# A nanobody against a DUF4911 domain-containing protein

The nanobody covers a largely hydrophobic surface formed by two helical stretches of the target and the loops that follow them. The target is a DUF4911 domain-containing protein from an unclassified Desulfobacteraceae bacterium. Every structure and effect described here is computed, and none has been confirmed by experiment.

Target sequence: METIRKYYRAERKDIGFLRFIFEACDGIAVLTTLDPAQGRVVLCIAPGCESEAEMVLQCTNIRMEEITEGETTWR

Starting nanobody: QVQLQESGGGLVQPGGSLRLSCAASGDIRSFLFSGWYRQSPGKQRELVATILSTGYTYHVYSVKGRFTISRENAKNAWYLQMNSLKPEDTGVYYCHAFRFGGGASWGQGTQVTVSS

Backbone model:
Amino acid sequence: METIRKYYRAERKDIGFLRFIFEACDGIAVLTTLDPAQGRVVLCIAPGCESEAEMVLQCTNIRMEEITEGETTWR
Amino acid sequence: QVQLQESGGGLVQPGGSLRLSCAASGDIRSFLFSGWYRQSPGKQRELVATILSTGYTYHVYSVKGRFTISRENAKNAWYLQMNSLKPEDTGVYYCHAFRFGGGASWGQGTQVTVSS
């Protein structure tokens, strides 16, 4: 079984809170910071937990933009 | 459906204190996280503080050292102790909670006004 990776851009000020929230989501997903300056993070989701992980994100009331793995420092 | 009700808002002078309470209709131990947001006139609703089911807390930088979130499972409630209040703390304060199976819940809001 493989983890599901979803990539997001969030404002720099919100990354610490997002990491804090996912520390309570043991066995569901782990949020890892890829580029703190550009606000890039990856959510590594356990198989079968995609709906739960997305629900947590939506319910944080934090503005986020889903991006692709290659969508990085072009600008 | 879990219902949330805020209380404790009001008018206070700069430097003063208020304690907000959020009462929940359901068992708050089921919340993955719960906390407080606020909305100042002309601004977006913003995070203030959050407490996890584990008891760990998070406070945004602008309130750290002045505000303290706490939780009382026996009373099915959580609180925001606000000390050293400033005019920029003025706004409507909302309690908020999330649980799997129930999604997010919001209170109706309580006004906090800090002015001379």

Numbering is sequential along each chain and follows no antibody scheme. All mutations are in the nanobody. At the start, its CDR2 lies against the target helix bearing Phe17 and Phe20, CDR3 meets the helix bearing Val56 and Cys59, and CDR1 touches both.

## 1. Y58R+F100Y

Binding after Y58R+F100Y is predicted to move sharply downward from the starting design. In CDR2, Tyr58 covers target Gly16, Phe17 and Phe20, while in CDR3, Phe100 sits against target Ile28, Glu52 and Val56. The variant has no reliable pose. Trading a ring for a charged chain over two phenylalanines is a plausible cause, though the hydroxyl added at 100 may contribute.

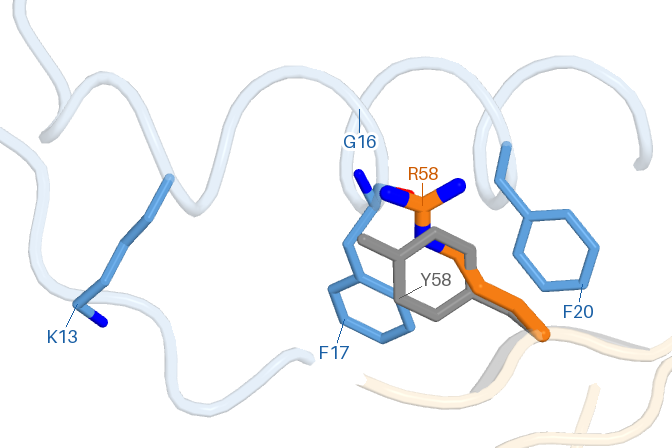
Y58R laid onto the earlier design's pose near target Lys13, Gly16, Phe17 and Phe20, with the old side chain gray, the new one orange and target residues blue. In every panel, a dashed line is a polar contact in that particular model; the text goes by what most predictions agree on, which may be fewer bonds.

## 2. T50M+H96Y

For T50M+H96Y, predicted affinity declines. Met50 in CDR2 keeps the threonine's contacts with target Phe17 and Phe20, and Tyr96 in CDR3 keeps the histidine's hydrogen bond to the target Cys59 backbone. The losses lie elsewhere: nanobody Tyr37 leaves target Asn61, and Tyr58 leaves target Gly16. The larger side chains may nudge their neighbours out of place.

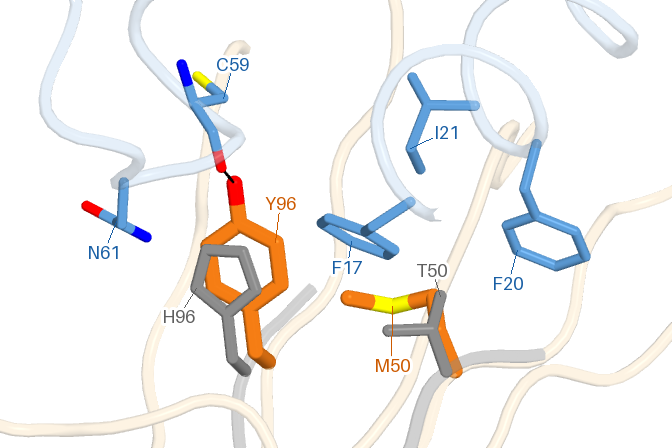
T50M+H96Y with target Phe17, Phe20, Ile21, Cys59 and Asn61.

## 3. Y56F+H96F

Under Y56F+H96F, interaction with the target is expected to be strongly disfavoured, and the nanobody cannot be placed with confidence. Its Tyr56, in CDR2, only grazes target Phe20, whereas His96 hydrogen-bonds to the target Cys59 backbone. A phenylalanine side chain cannot make that bond, which makes position 96 the likelier cause.

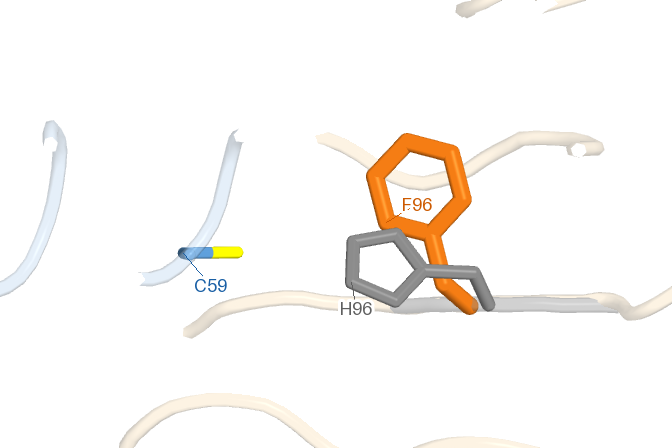
H96F beside target Cys59.

## 4. T50F+A104S

Given T50F+A104S, the variant is expected to fall far short of the starting design. Two small residues change: Thr50, against target Phe17 and Phe20, and Ala104 in CDR3, against target Cys59. No dependable pose emerges. A ring could crowd the first site, and a hydroxyl could suit the second poorly.

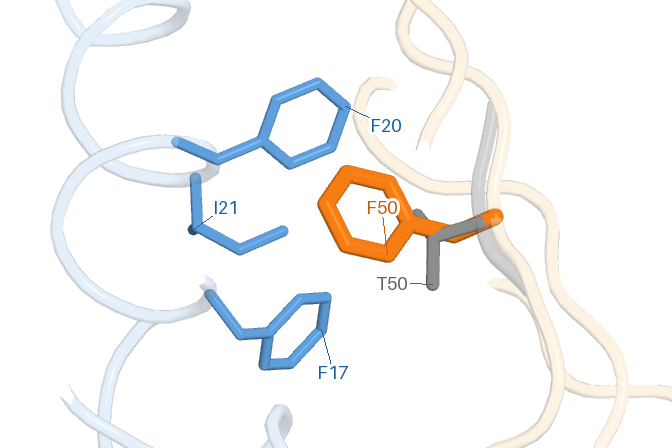
T50F overlaid on the earlier design's pose, with target Phe17, Phe20 and Ile21.

## 5. L52M+T57R+F100A

Modelled binding after L52M+T57R+F100A drops steeply. In CDR2, Leu52 touches target Phe20, Ile21 and Ala24, while Thr57 hardly reaches Phe20. Alanine at 100 removes the ring that meets target Ile28, Glu52 and Val56. That lost surface could be costly, but with three mutations and an uncertain pose the cause stays open.

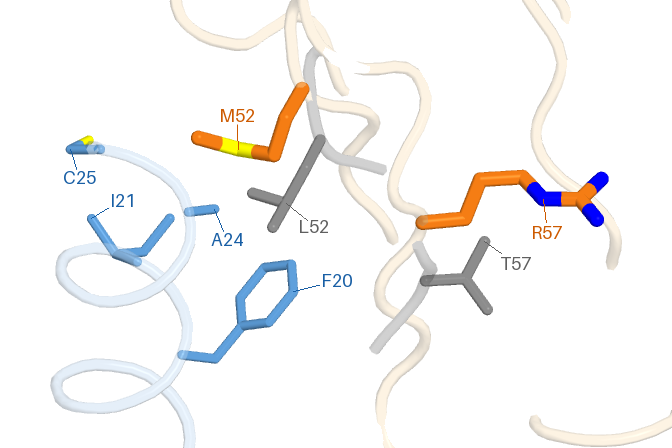
L52M+T57R near target Phe20, Ile21, Ala24 and Cys25.

## 6. Y58F+F98L

For Y58F+F98L, computed affinity declines heavily, and no convincing arrangement of the complex remains. Position 58 keeps its ring but loses its hydroxyl. In CDR3, Phe98 lies on target Met55, Val56 and Cys59, and leucine offers a smaller surface to cover them. Hydrophobic character alone seems insufficient at one or both positions.

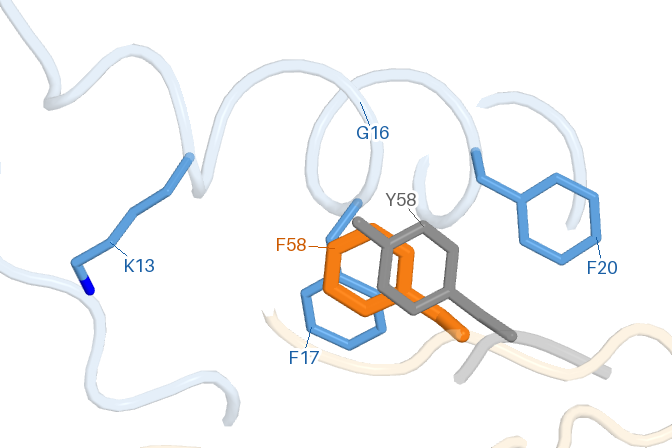
Y58F among target Lys13, Gly16, Phe17 and Phe20.

## 7. T50M+Y58T

Under T50M+Y58T, binding is predicted to be much less favourable. Both positions face target Phe17 and Phe20, and the variant finds no settled pose. Met50 is compatible with a defined interface in variant 2, so suspicion falls on Thr58, which is probably too short to replace the tyrosine ring.

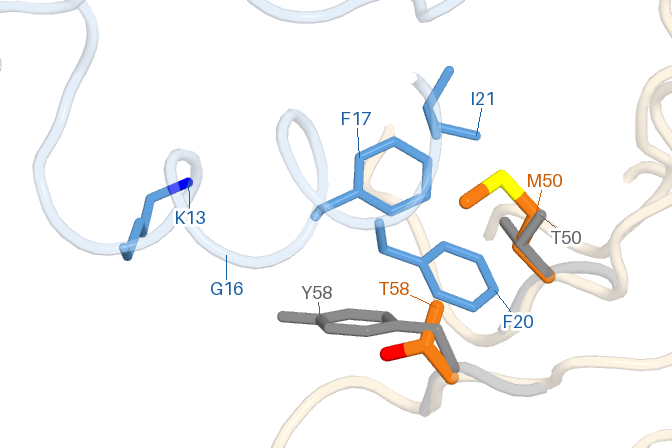
T50M+Y58T laid onto the earlier design's pose, with target Gly16, Phe17, Phe20 and Ile21.

## 8. Y58F+F100Y

Y58F+F100Y is expected to bind far more weakly than the starting design. It removes a hydroxyl near target Phe17 and adds one near target Ile28 and Val56. Although both rings survive, a trustworthy pose does not. Each mutation also appears in an earlier variant with a large loss, always with a partner, so neither can be singled out.

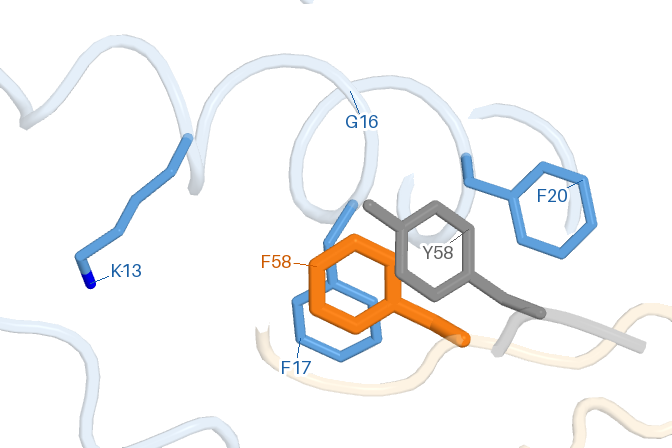
Y58F with target Lys13, Gly16, Phe17 and Phe20.

## 9. F33L+T50K+T57D

After F33L+T50K+T57D, predicted binding falls a long way, leaving the pose undetermined. Phe33 in CDR1 bridges the two helices through target Ile21, Cys59 and Thr60, a span leucine may not fill. Lys50 would bring a charge against target Phe17 and Phe20, and Asp57 adds another at the rim.

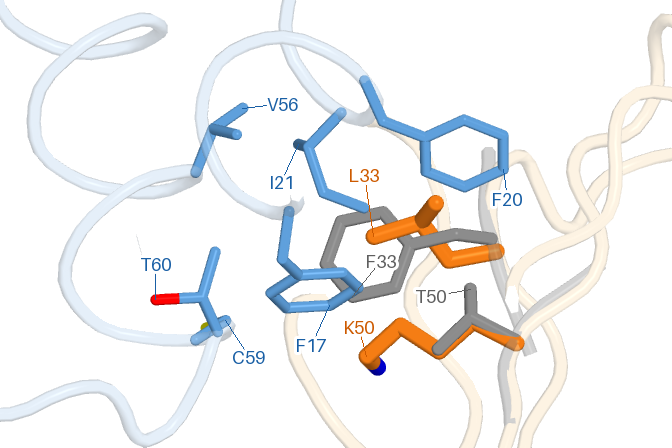
F33L+T50K overlaid on the earlier design's pose, with target Phe17, Phe20, Ile21, Cys59 and Thr60.

## 10. T57L

For T57L alone, modelled affinity declines. Thr57 brushes target Phe20, while leucine makes no lasting contact. Nanobody Thr50 loses target Phe20, Leu52 loses target Ala24, and Tyr58 loses target Gly16. In exchange, nanobody Leu32 and Phe100 reach target Cys25, and Thr54 reaches target Ala24. This suggests that a peripheral residue can influence how the whole of CDR2 sits.

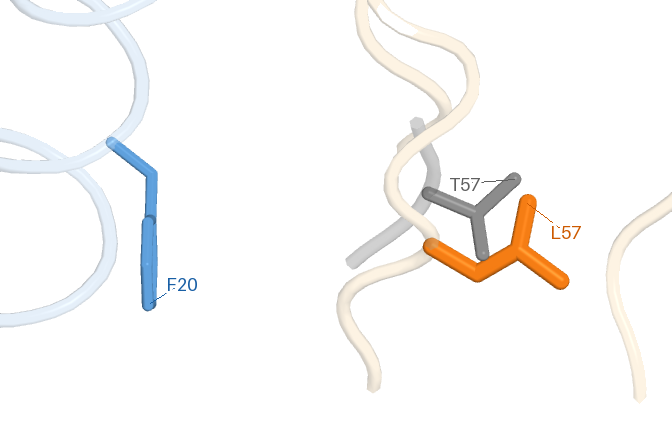
T57L beside target Phe20.

## 11. L32F+F100L

Under L32F+F100L, the interaction is computed to be heavily disfavoured. Leu32 in CDR1 rests on target Ala24, where a ring may be too bulky. Leucine at 100 has less surface to offer target Ile28, Glu52 and Val56. The variant's placement is too uncertain to separate these explanations.

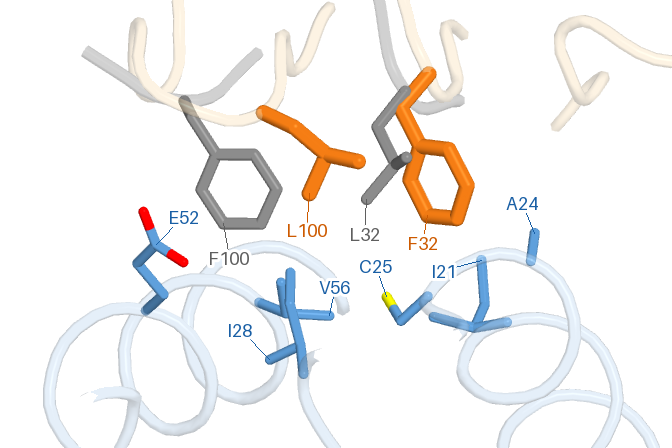
L32F+F100L with target Ala24, Cys25, Ile28, Glu52 and Val56.

## 12. F33Y+T50Y

Given F33Y+T50Y, predicted binding falls well below that of the starting design, with no credible pose. Tyr33 would add a hydroxyl near target Ile21, Cys59 and Thr60, possibly without a bonding partner. Tyr50, like the phenylalanine in variant 4, may be too large for the space beside target Phe17 and Phe20.

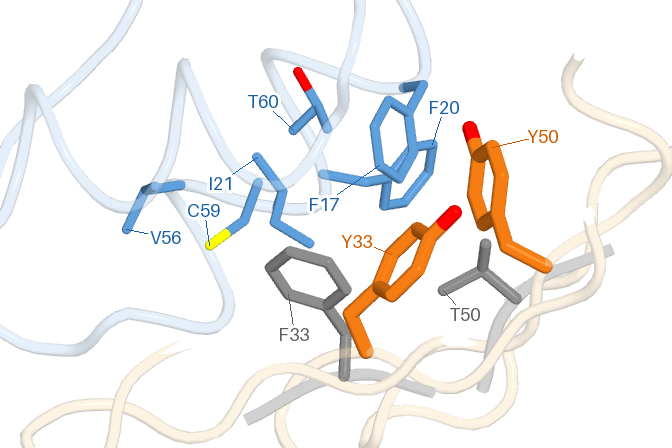
F33Y+T50Y with target Phe17, Phe20, Ile21, Cys59 and Thr60.

## 13. T50I+L52I+T57G

Computed binding after T50I+L52I+T57G moves far downward. All three mutations lie in CDR2, around target Phe20, and the complex is left unresolved. The isoleucines change the shapes presented to the target helix, while glycine may loosen the nanobody backbone. The original contacts do not reveal which matters.

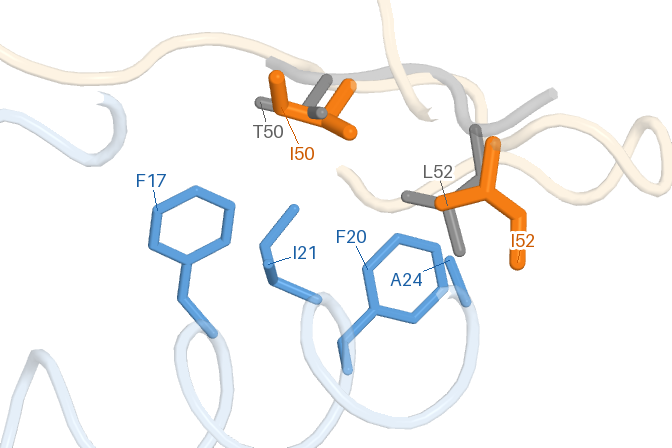
T50I+L52I with target Phe17, Phe20, Ile21 and Ala24.

## 14. L52T+F100W+G103P

For L52T+F100W+G103P, predicted affinity improves. Trp100 retains target Ile28, Glu52 and Val56 and adds Met55. The smaller Thr52 keeps target Phe20 and Ala24 but releases Ile21. In CDR3, Gly103 skims target Cys59, while proline has no stable contact, though it may stiffen the loop.

Elsewhere, nanobody Tyr58 gains a hydrogen bond to the target Phe17 backbone, Leu32 loses target Ala24, and Phe98 loses target Val56. The broader tryptophan ring and the new bond are plausible contributors, but no mutation is isolated. All three carry forward into the best design so far.

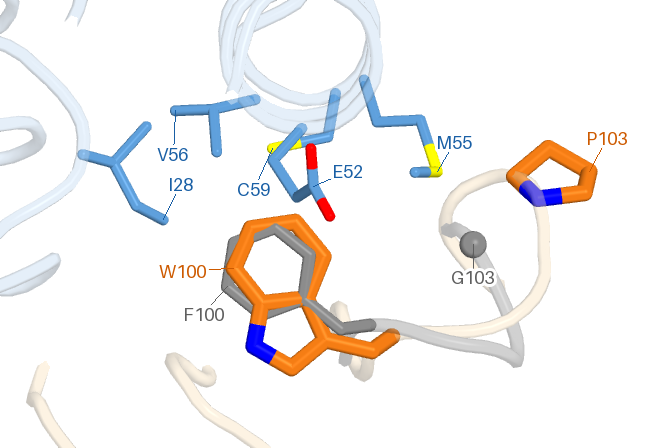
F100W+G103P with target Ile28, Glu52, Met55, Val56 and Cys59.

## 15. L32R+T52F+Y58S

Under L32R+T52F+Y58S, binding is expected to be strongly disfavoured relative to variant 14, and the pose becomes unreliable. Arginine puts a charge where Leu32 now meets target Cys25. Phe52 adds bulk against target Phe20 and Ala24. Serine removes the ring at 58 and is probably too short to bond to the target Phe17 backbone. Any of these could hurt.

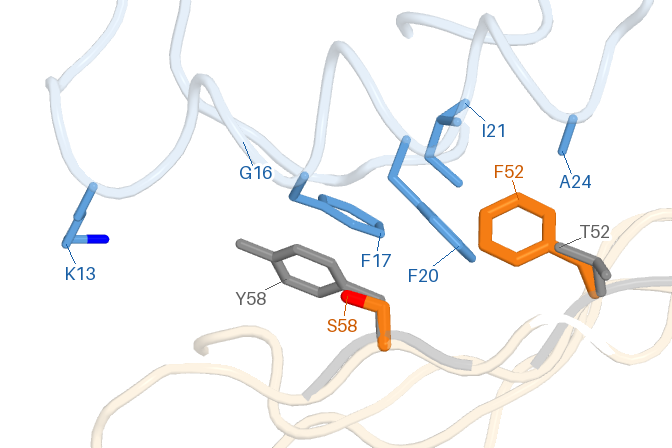
T52F+Y58S laid onto the earlier design's pose, with target Gly16, Phe17, Phe20 and Ala24.

## 16. F33W

Given F33W, the variant is expected to surpass the best design so far. In that design, Phe33 touches target Ile21, Cys25 and Cys59. Tryptophan keeps Ile21 and Cys59, gives up Cys25, and reaches Val56 and Thr60. This single mutation accounts for the gain, probably because its larger ring system better fills the space between the helices. Trp33 carries forward.

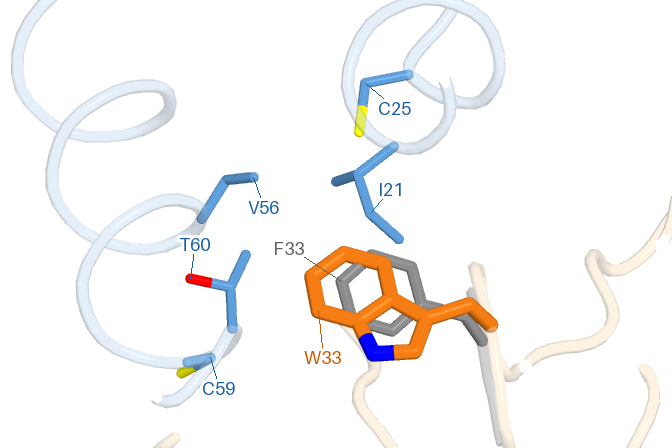
F33W among target Ile21, Cys25, Val56, Cys59 and Thr60.

## 17. L32A

Predicted binding after L32A moves downward relative to variant 16. Leu32 rests against target Cys25, whereas alanine makes no persistent contact with the target. A methyl group appears too short to reach this edge of the site, so leucine stays.

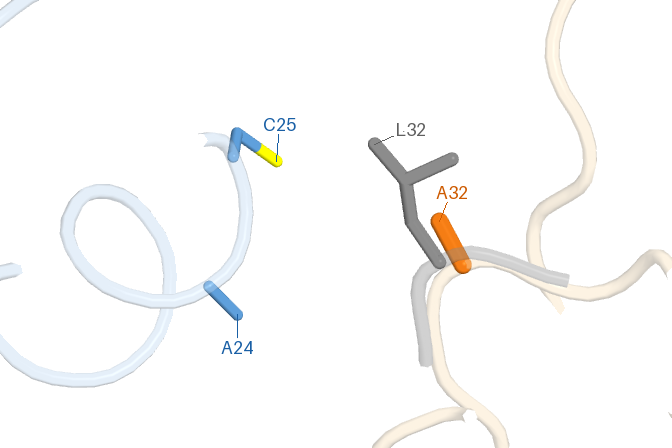
L32A near target Ala24 and Cys25.

## 18. L32V+Y56D

For L32V+Y56D, computed affinity improves on variant 16. Valine keeps the leucine's contact with target Cys25 and adds Ala24, suggesting that a compact, branched side chain fits well here. Nanobody Tyr56 by now lies against target Phe20, and aspartate preserves that contact, which does not explain any benefit from its charge. The credit cannot be divided, and both mutations carry forward.

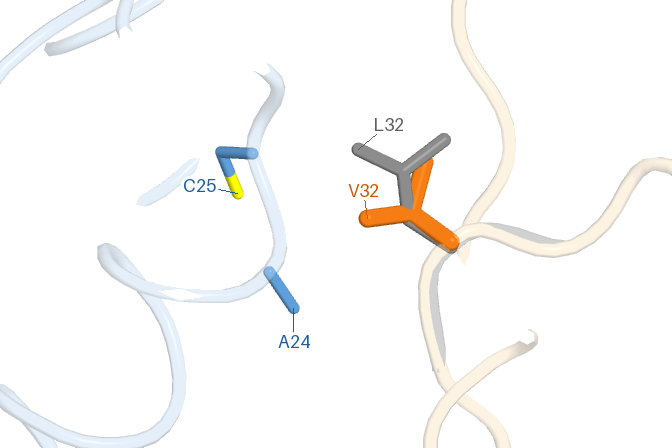
L32V beside target Ala24 and Cys25.

## 19. T50N+Y58D

Under T50N+Y58D, the predicted interaction is far less favourable than in variant 18. Asn50 keeps target Phe17 but loses Phe20. Asp58 still touches both and hydrogen-bonds to the Phe17 backbone, but loses target Gly16. Nanobody Phe98 also slips off target Val56, a contact it had regained.

A new salt bridge between nanobody Glu46 and target Lys13 does not make up the difference. The likely cost is placing an amide and a carboxylate against a hydrophobic, aromatic patch.

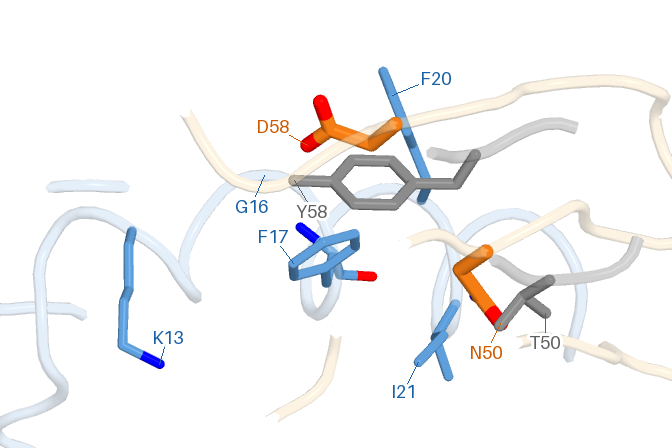
T50N+Y58D with target Lys13, Gly16, Phe17, Phe20 and Ile21.

## What this target wants from a binder

The best design overall is variant 18, which carries L32V+F33W+L52T+Y56D+F100W+G103P. Its interface is modelled with confidence, and it is predicted to bind far better than the starting nanobody.

Final nanobody: QVQLQESGGGLVQPGGSLRLSCAASGDIRSFVWSGWYRQSPGKQRELVATITSTGDTYHVYSVKGRFTISRENAKNAWYLQMNSLKPEDTGVYYCHAFRWGGPASWGQGTQVTVSS

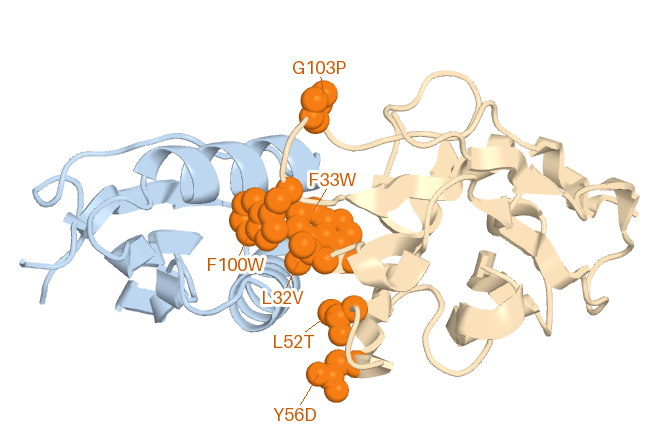
The whole final complex, with the target pale blue, the nanobody pale orange and side chains that differ from the start as orange spheres.

The predictions favour large aromatic side chains against the target helix bearing Val56 and Cys59. Nanobody Trp33, the only gain isolated by a single mutation, links this helix to target Ile21. Phe98 covers target Met55, Val56 and Cys59, and Trp100 covers target Ile28, Glu52 and Val56.

Over target Phe17 and Phe20, they favour Tyr58, with both its ring and its backbone hydrogen bond, beside compact Thr50 and Thr52. Every variant altering 50 or 58 fares worse, although each also carries another mutation. Against target Ala24 and Cys25, position 32 appears to suit a mid-sized aliphatic residue such as valine.

The favoured polar contacts are to the target backbone: nanobody His96 bonds to target Cys59, and framework Tyr37 to target Thr60. Framework Leu47 and Trp106 complete the footprint at target Phe17 and Asn61, with nanobody Ala104 against target Cys59.

The predictions argue against alanine at 32 and leucine at 57. More tentatively, they discourage smaller side chains at 33, 58, 98 or 100, bulky rings at 32, 50 or 52, and charges at 50 or 58, where the nanobody meets the target's two phenylalanines.